A lysine at the end of a helix stands out in the binding site on peroxiredoxin sll1621 from Synechocystis sp., offering a binder a positive charge, a long aliphatic stem and an accessible backbone. Around it lie leucines and alanines from neighbouring helices, bordered by charged residues. The binder is a nanobody of 123 residues. Every structure and outcome described here is computed, and none is measured.

Target sequence: MTPERVPSVVFKTRVRDESVPGPNPYRWEDKTTEQIFGGKKVVLFSLPGAFTPTCSSNHLPRYEQLFEEFQALGVDDIICLSVNDAFVMFQWGKQIGADKVKLLPDGNGEFTRKMGMLVEKSNLGFGMRSWRYSMFVNDGKIEKMFIEPEFGDNCPVDPFECSDADTMLAYLKGAEAPGVSEPVKAFVG

Starting nanobody: EVQLLESGGGEVQPGGSLRLSCAASGFTFSKEHMSWYRQAPGKQREWVSVIGVNVPDNYAESVKGRFTISRDNAKNTLYLQMSSLRAEDTAVYYCVRLDLVRRGSRYSVKFYWGQGTLVTVKP

The two are predicted to dock like this:
């Protein structure tokens, strides 16, 4: 049920603007799907939430660590998407020190819903969130997608087997996926 | 043993052209992503271009429209055709292969670098 192309949406983002006075020189900026994906080779990964353990300790940092390697294989941008507002995504990026990976707030969940990846996580008190996945997108066309297994609402586990940076890197290089080293555990983020 | 040997560098006037070559051996060239990098005096090295297998050719924004990467798999040779050269293109140019070495559930990434060929665009 995965679309062939990324869905057309408007993301509500915040950008630095030195003309804004005071300690928070930022303003709202709408960004469209075309502005983000048009004419570019993009690796996007999506995850259940900013500040959660697996997202913060592994998923985002490993993509950040490998940014130059992805660039050497022809990737223009790496995007971390989450169903979180721009304020949350910004503070999370600062805490992690994510300078190269672009954090994209899908706070209304519209992109995630149209991708078919929006799930209920009320078992954790998260509300509606993104399922964990990654994809390679060429000028808006989804060329490859890695979706974690056990897709569904209120999943009691948080699989992390195929959407990781190493699997995507191997795909782009034409190498075998590295495989899973640990059993699936209860959701830890 | 992986070997990468660049050639074709030299001095050129602004607006001129050069073609760089990289002779490759020690791996299956036709199955590999190959890249060009450059390093200007006193600067960090930067990615210039890639020609791939599963990813289309791509270029750094600063060289798009002026540089063309290509390969001849029969000769195990990588090329970079440079045109409309500018003073800021002055650098040592490196032929680069990226390889993945499996380490458990992760890959360790290894870059193989040539010795480089100097391109000087006269001011």
């Amino acid at each position: 049920m995965t679309p062939e192309r990324v869905p057309s949406v408007v993301f509500k983002t915040r950008v630095r603007d030195e003309s804004v006075p005071g300690p928070n020189p930022y303003r709202w900026e709408d960004k469209t799907t075309e502005q983000i994906f048009g004419g570019k080779k993009v690796v996007l990964f999506s995850l259940p939430g900013a500040f959660t353990p697996t997202c913060s300790s592994n998923h985002l940092p490993r993509y950040e660590q490998l940014f130059e390697e992805f660039q050497a294989l022809g990737v223009d941008d790496i995007i971390c998407l989450s169903v979180n507002d721009a304020f949350v995504m910004f503070q999370w990026g600062k805490q992690i020190g994510a300078d190269k990976v672009k954090l994209l707030p899908d706070g209304n969940g519209e992109f995630t819903r149209k991708m078919g990846m929006l799930v209920e996580k009320s078992n954790l008190g998260f509300g509606m969130r993104s399922w964990r996945y990654s994809m390679f997108v060429n000028d808006g066309k989804i060329e490859k997608m890695f979706i974690e297994p056990e897709f569904g609402d209120n999943c009691p586990v948080d699989p992390f087997e195929c959407s990781d940076a190493d699997t995507m890197l191997a795909y782009l290089k034409g190498a075998e996926a590295p495989g899973v080293s640990e059993p699936v555990k209860a959701f830890v983020g | 043993e992986v070997q990468l040997l660049e050639s074709g560098g030299g001095e050129v006037q602004p607006g001129g052209s050069l073609r760089l070559s990289c002779a490759a051996s020690g791996f299956t060239f036709s199955k590999e992503h190959m890249s060009w990098y450059r390093q200007a005096p006193g600067k960090q090295r930067e990615w210039v271009s890639v020609i791939g297998v599963n990813v289309p050719d791509n270029y750094a924004e600063s060289v798009k429209g002026r540089f063309t990467i290509s390969r001849d798999n029969a000769k195990n040779t990588l090329y970079l055709q440079m045109s409309s050269l500018r003073a800021e293109d002055t650098a040592v140019y490196y032929c680069v292969r990226l390889d993945l070495v499996r380490r458990g559930s992760r890959y360790s990434v290894k870059f193989y670098w040539g010795q480089g060929t100097l391109v000087t665009v006269k001011p």

Numbering is sequential along each chain and follows no antibody scheme. The lysine is target Lys173, which initially forms a salt bridge with Glu32 in the binder's CDR1 loop. CDR2 lies against target Lys41, Gly74 and Leu172, while CDR3 reaches across to target Arg62 and Asp166. Each round edits the parent sequence, meaning the best design so far.

## Round 1: positions 33, 54 and 109

The binder receives serine in place of His33, isoleucine in place of Asn54 and leucine in place of Val109. The predicted effect is positive. In CDR1, Ser33 keeps contact with target Lys173 but gives up a hydrogen bond to the Leu172 backbone. In CDR2, Ile54 trades a hydrogen bond for packing against target Tyr171 and Leu172. In CDR3, Leu109 reaches target Leu73 as well as Glu69. Added nonpolar contact may outweigh the lost bonds, though no edit can be credited alone. All three are carried forward.

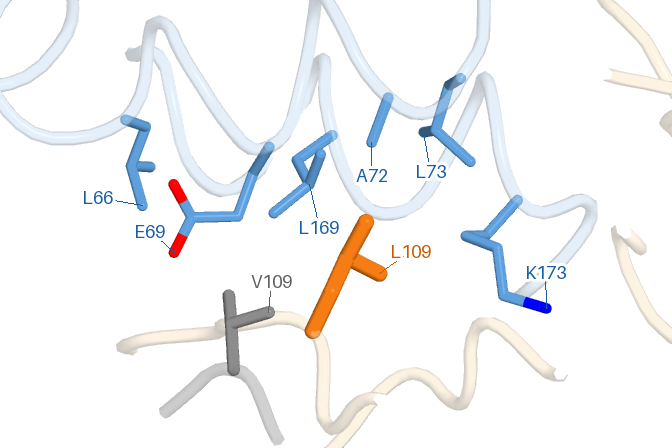
Leucine (orange) in place of Val109 (gray), with target residues including Glu69, Leu73 and Lys173 in blue. Only one of the repeated predictions is pictured each time, with dashes for its possible hydrogen bonds; the text counts only contacts that most of the models share.

## Round 2: positions 99 and 111

Glycine in place of Asp99 and tyrosine in place of Phe111, both in CDR3, have a predicted effect that is probably negative. Position 99 only grazes target Lys173 either way. Tyr111 loses the phenylalanine's packing against target Ala72, and the binder shifts position, perhaps because glycine loosens the loop. The parent sequence stands.

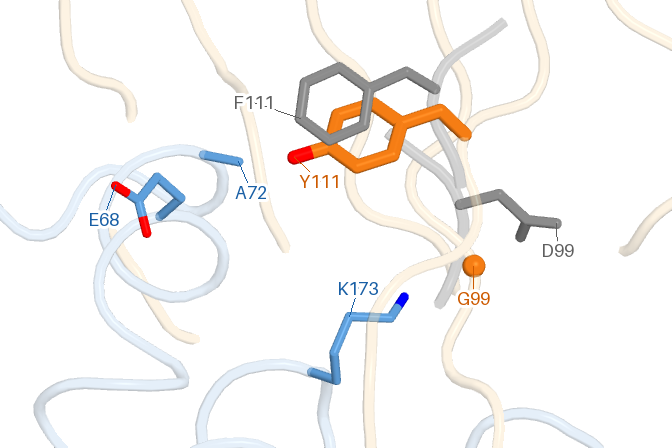
Tyrosine in place of Phe111 and glycine in place of Asp99, near target Glu68, Ala72 and Lys173.

## Round 3: positions 57 and 111

Threonine in place of Asp57, together with tyrosine in place of Phe111, is predicted to be tolerated. Position 57 in CDR2 remains at the fringe of target Lys41, and this time Tyr111 preserves the packing against target Ala72. That makes Gly99 the likelier source of trouble in round 2. With no clear gain, neither edit is kept.

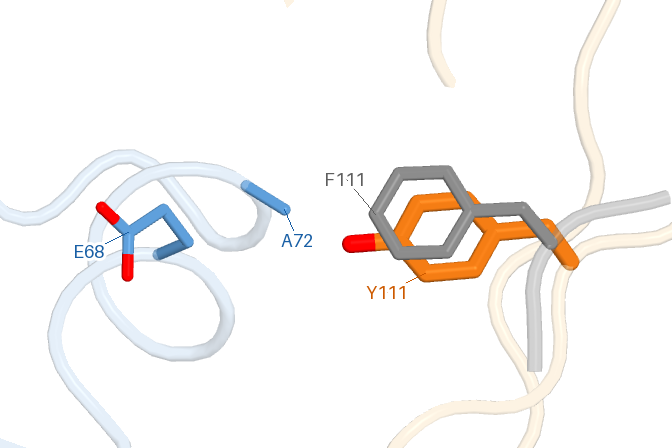
Tyrosine in place of Phe111, beside target Glu68 and Ala72.

## Round 4: positions 54, 55 and 105

This variant has tyrosine in place of Ile54, tryptophan in place of Val55 and asparagine in place of Ser105. The predicted effect is neutral. Trp55 adds contact with target Leu73 and a hydrogen bond to the Leu172 backbone, but Tyr54 leaves target Tyr171 and Leu172 for Gly174. Asn105 in CDR3 stays peripheral. Gains and losses may cancel, and the parent sequence is retained.

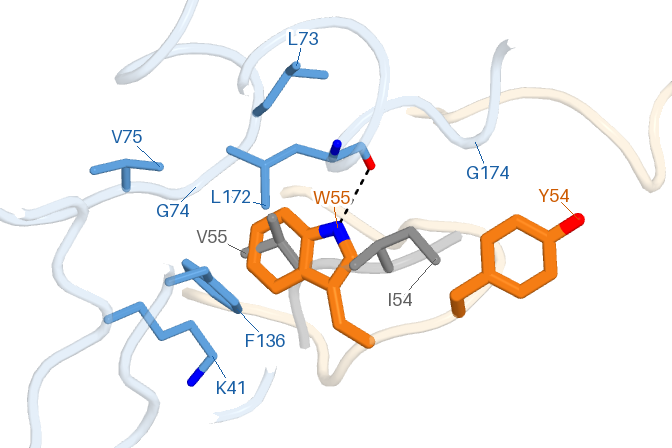
Tryptophan in place of Val55 and tyrosine in place of Ile54, near target Leu73, Phe136, Leu172 and Gly174.

## Round 5: positions 56, 57 and 111

Glycine in place of Pro56 accompanies threonine in place of Asp57 and tyrosine in place of Phe111. The combination is predicted to be advantageous. The proline's packing against target Lys41 and Phe136 disappears, but the binder backbone at Val55 and Thr57 now hydrogen-bonds to that lysine. Tyr111 only brushes target Ala72. Since Gly56 alone distinguishes this variant from round 3, it appears decisive in this setting, plausibly by letting CDR2 turn its carbonyls toward the lysine. All three edits enter the parent sequence.

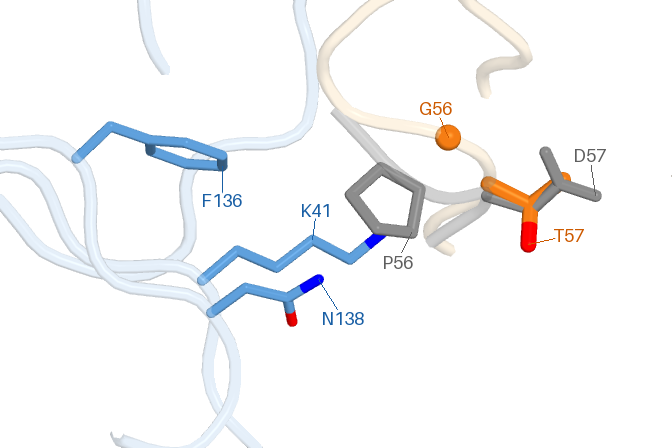
Glycine in place of Pro56 and threonine in place of Asp57, with target Lys41, Phe136 and Asn138.

## Round 6: positions 58, 105 and 109

With lysine in place of Asn58, arginine in place of Ser105 and isoleucine in place of Leu109, the predicted effect is negative. Asn58 in CDR2 hydrogen-bonds to target Asp76 and the Gly74 backbone; lysine exchanges these bonds for a salt bridge to the aspartate. Ile109 contacts target Leu66 instead of Leu73, and Arg105 bonds to the backbone of target Glu161. The binder shifts, and its Thr57 and Leu98 lose backbone hydrogen bonds, which may cost more than the new contacts repay. The edits are dropped.

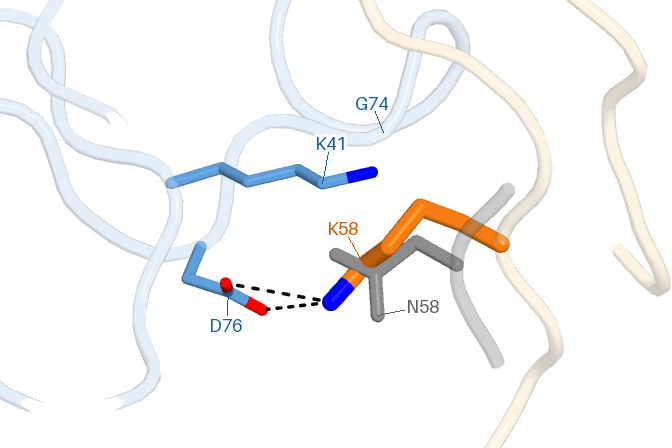
Lysine in place of Asn58, beside target Lys41, Gly74 and Asp76.

## Round 7: positions 58, 100 and 107

Arginine in place of Asn58, tyrosine in place of Leu100 and arginine in place of Tyr107 are predicted to be severely damaging. No reliable binding arrangement emerges, so only the old contacts offer clues. In the parent sequence, which is retained, Leu100 rests on target Leu169, Ala170 and Lys173, and Tyr107 on target Asp166 and Ala170. Adding bulk and charge at these CDR3 positions while removing Asn58 may disturb too much at once.

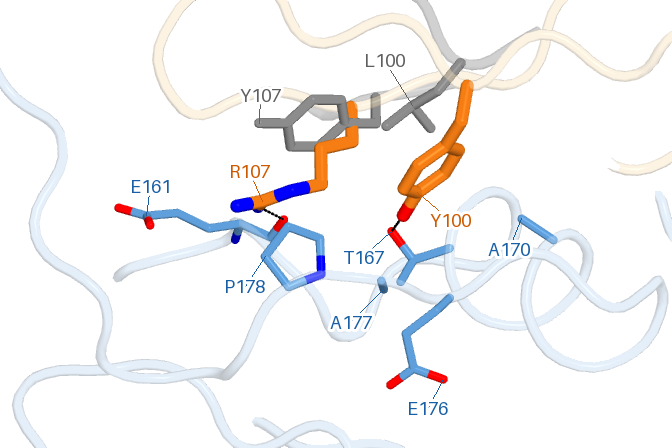
Arginine in place of Tyr107 and tyrosine in place of Leu100, near target Thr167, Ala170 and Pro178, with the old binder overlaid on the new pose.

## Round 8: positions 57, 58 and 107

The edits are tyrosine in place of Thr57, lysine in place of Asn58 and histidine in place of Tyr107. Their predicted effect is negative. Positions 57 and 107 keep their backbone hydrogen bonds, although binder Leu100 loses its packing against target Lys173. Lys58 again pairs with target Asp76 and forfeits the bond to Gly74, suggesting that charge is a poor substitute for the amide's geometry. Nothing is carried forward.

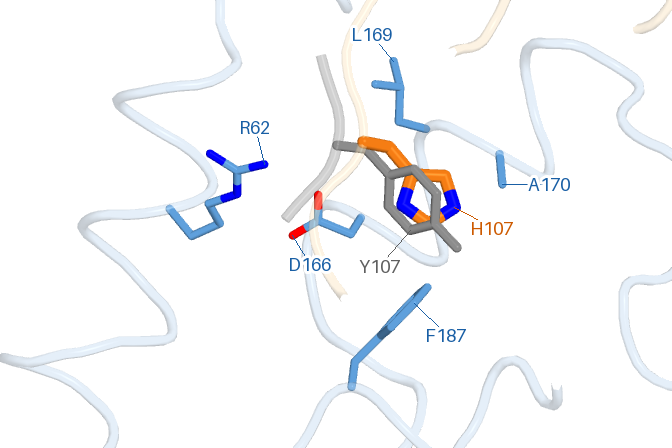
Histidine in place of Tyr107, among target Arg62, Asp166, Ala170 and Phe187.

## Round 9: positions 58, 106 and 109

Combining lysine in place of Asn58, leucine in place of Arg106 and isoleucine in place of Leu109 is predicted to be damaging. Leu106 in CDR3 removes a positive charge near target Arg62 while preserving the packing there. However, Lys58 lacks the bond to target Gly74, Ile109 leaves target Leu73, and binder Leu98 loses its backbone bond to target Lys173. These losses echo round 6 and probably outweigh any relief of repulsion. The parent sequence stays.

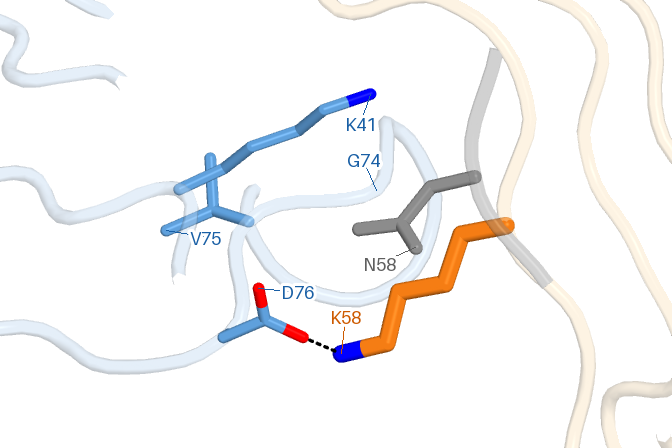
Lysine in place of Asn58, with target Lys41, Gly74, Val75 and Asp76.

## Round 10: positions 32, 54 and 109

Aspartate in place of Glu32, methionine in place of Ile54 and tyrosine in place of Leu109 are predicted to be tolerated. The shorter acid still pairs with target Lys173, and methionine still covers target Tyr171 and Leu172, so conserved chemistry may explain the result. Tyr109 trades target Leu73 for Leu66, as isoleucine does, which suggests that this trade alone need not be costly. The edits are not adopted.

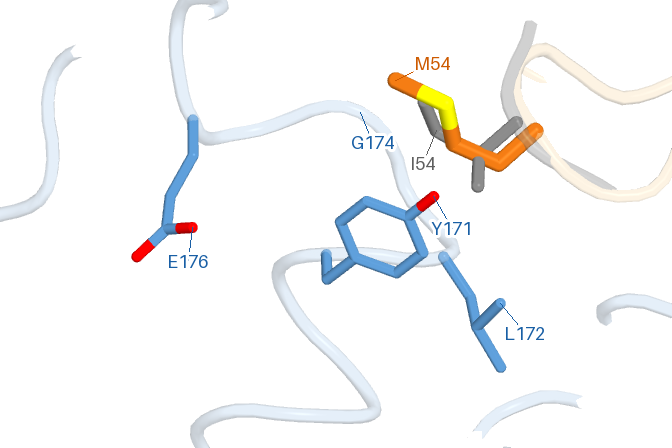
Methionine in place of Ile54, beside target Tyr171, Leu172 and Gly174.

## Round 11: positions 53 and 105

For tyrosine in place of Val53 and arginine in place of Ser105, the predicted effect is slightly positive. Position 53 in CDR2 has no consistent target contact before or after, and position 105 still only skims target Asp166. Binder Leu98 gains packing against target Leu73, but the edited residues' own contacts do not explain the gain. Both edits join the parent sequence.

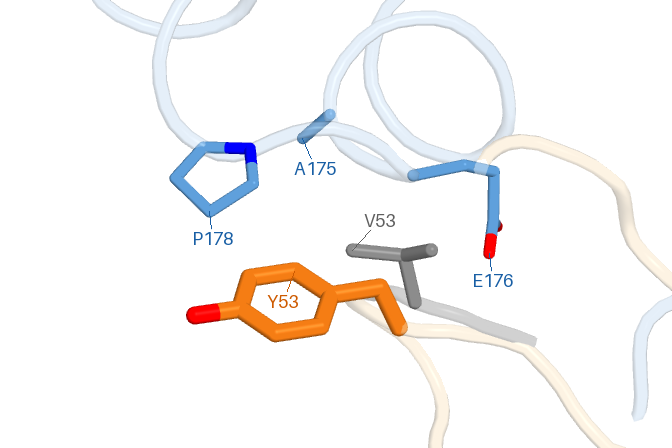
Tyrosine in place of Val53, with target Ala175, Glu176 and Pro178.

## Round 12: positions 31, 33 and 100

The binder takes tyrosine in place of Lys31, arginine in place of Ser33 and tryptophan in place of Leu100. The predicted effect is strongly negative. The complex cannot be modelled with confidence, and the edits are discarded. Both CDR1 positions previously make only glancing contact, but arginine may crowd target Leu73 and repel Lys173. As in round 7, a large aromatic replaces Leu100 and may not fit against the target helix, although neither round isolates that edit.

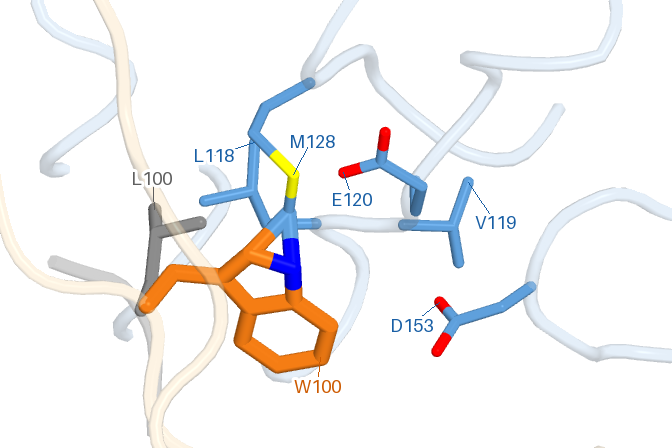
Tryptophan in place of Leu100, near target Leu118, Glu120 and Met128, with the old binder overlaid on the new pose.

## Round 13: positions 52, 105 and 106

Alanine in place of Gly52, proline in place of Arg105 and leucine in place of Arg106 have a neutral predicted effect. Ala52 in CDR2 just reaches target Leu73, Pro105 remains marginal, and Leu106 lies against target Arg62. Removing the like charge again brings no evident benefit, so that repulsion seems minor. The parent sequence is unchanged.

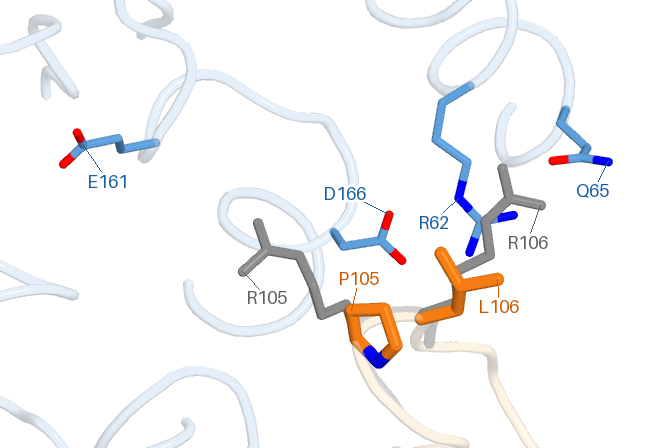
Leucine in place of Arg106 and proline in place of Arg105, near target Arg62, Gln65 and Asp166.

## Round 14: positions 33, 53 and 55

Together, alanine in place of Ser33, leucine in place of Tyr53 and alanine in place of Val55 are predicted to be damaging. Ala33 meets target Lys173, which Leu53 touches lightly. Ala55 keeps its backbone bond to target Lys41 and its contact with Phe136, but no longer reaches Gly74 or Leu172. An underfilled hydrophobic patch is a plausible cause, though losing Tyr53 may contribute. The variant is set aside.

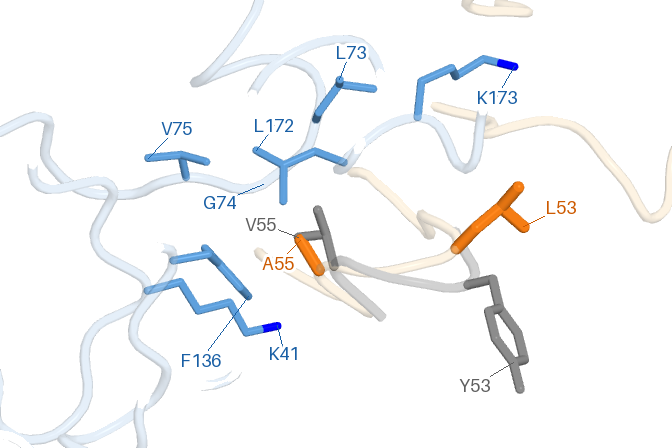
Alanine in place of Val55 and leucine in place of Tyr53, with target Lys41, Gly74, Phe136, Leu172 and Lys173.

## Round 15: positions 58, 106 and 111

Histidine in place of Asn58 comes with glutamate in place of Arg106 and valine in place of Tyr111. The predicted effect is negative. Glu106 forms a salt bridge with target Arg62, while Val111 makes no lasting target contact. His58 bonds to target Asp76 but, like lysine, misses the hydrogen bond to the Gly74 backbone. That recurring loss is a likely contributor, and the edits are not kept.

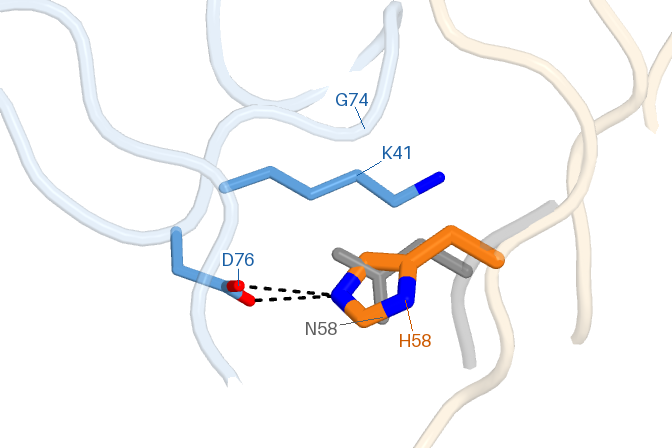
Histidine in place of Asn58, beside target Lys41, Gly74 and Asp76.

## The resulting design

The best design is that of round 11, with a confidently modelled interface and predicted binding far better than the start. It carries Ser33, Tyr53, Ile54, Gly56, Thr57, Arg105, Leu109 and Tyr111.

Final sequence: EVQLLESGGGEVQPGGSLRLSCAASGFTFSKESMSWYRQAPGKQREWVSVIGYIVGTNYAESVKGRFTISRDNAKNTLYLQMSSLRAEDTAVYYCVRLDLVRRGRRYSLKYYWGQGTLVTVKP

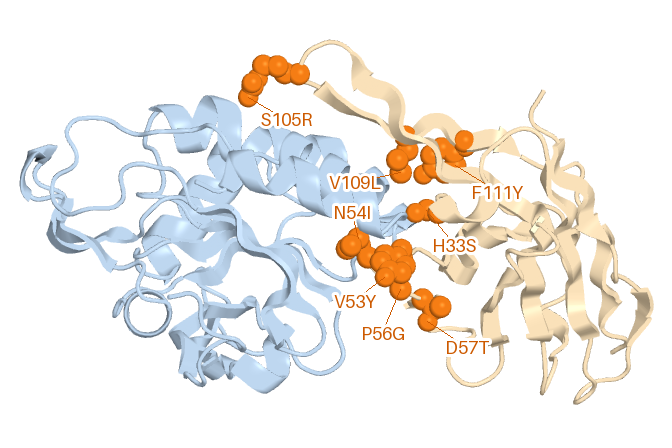
The final complex, with the target pale blue, the binder pale orange and side chains that differ from the start as orange spheres.

The predictions favor medium-sized hydrophobic side chains over this target's helices: isoleucine or methionine at binder position 54 and valine at 55 around target Leu172, with binder Val50, Leu98, Leu100 and Leu109 covering target Leu73, Leu169 and the stem of Lys173. Around this core they favor an acid at binder position 32 for target Lys173, and asparagine at 58 for target Gly74 and Asp76. Glycine at 56 appears to help the CDR2 backbone engage target Lys41, while the backbone at 107 holds target Arg62 and Asp166.

Although the edits come in groups, the predictions argue against replacing binder Asn58, shrinking Val55, or placing a large aromatic at position 100. No variant that gains a salt bridge while giving up a hydrogen bond to the target backbone is predicted to bind better.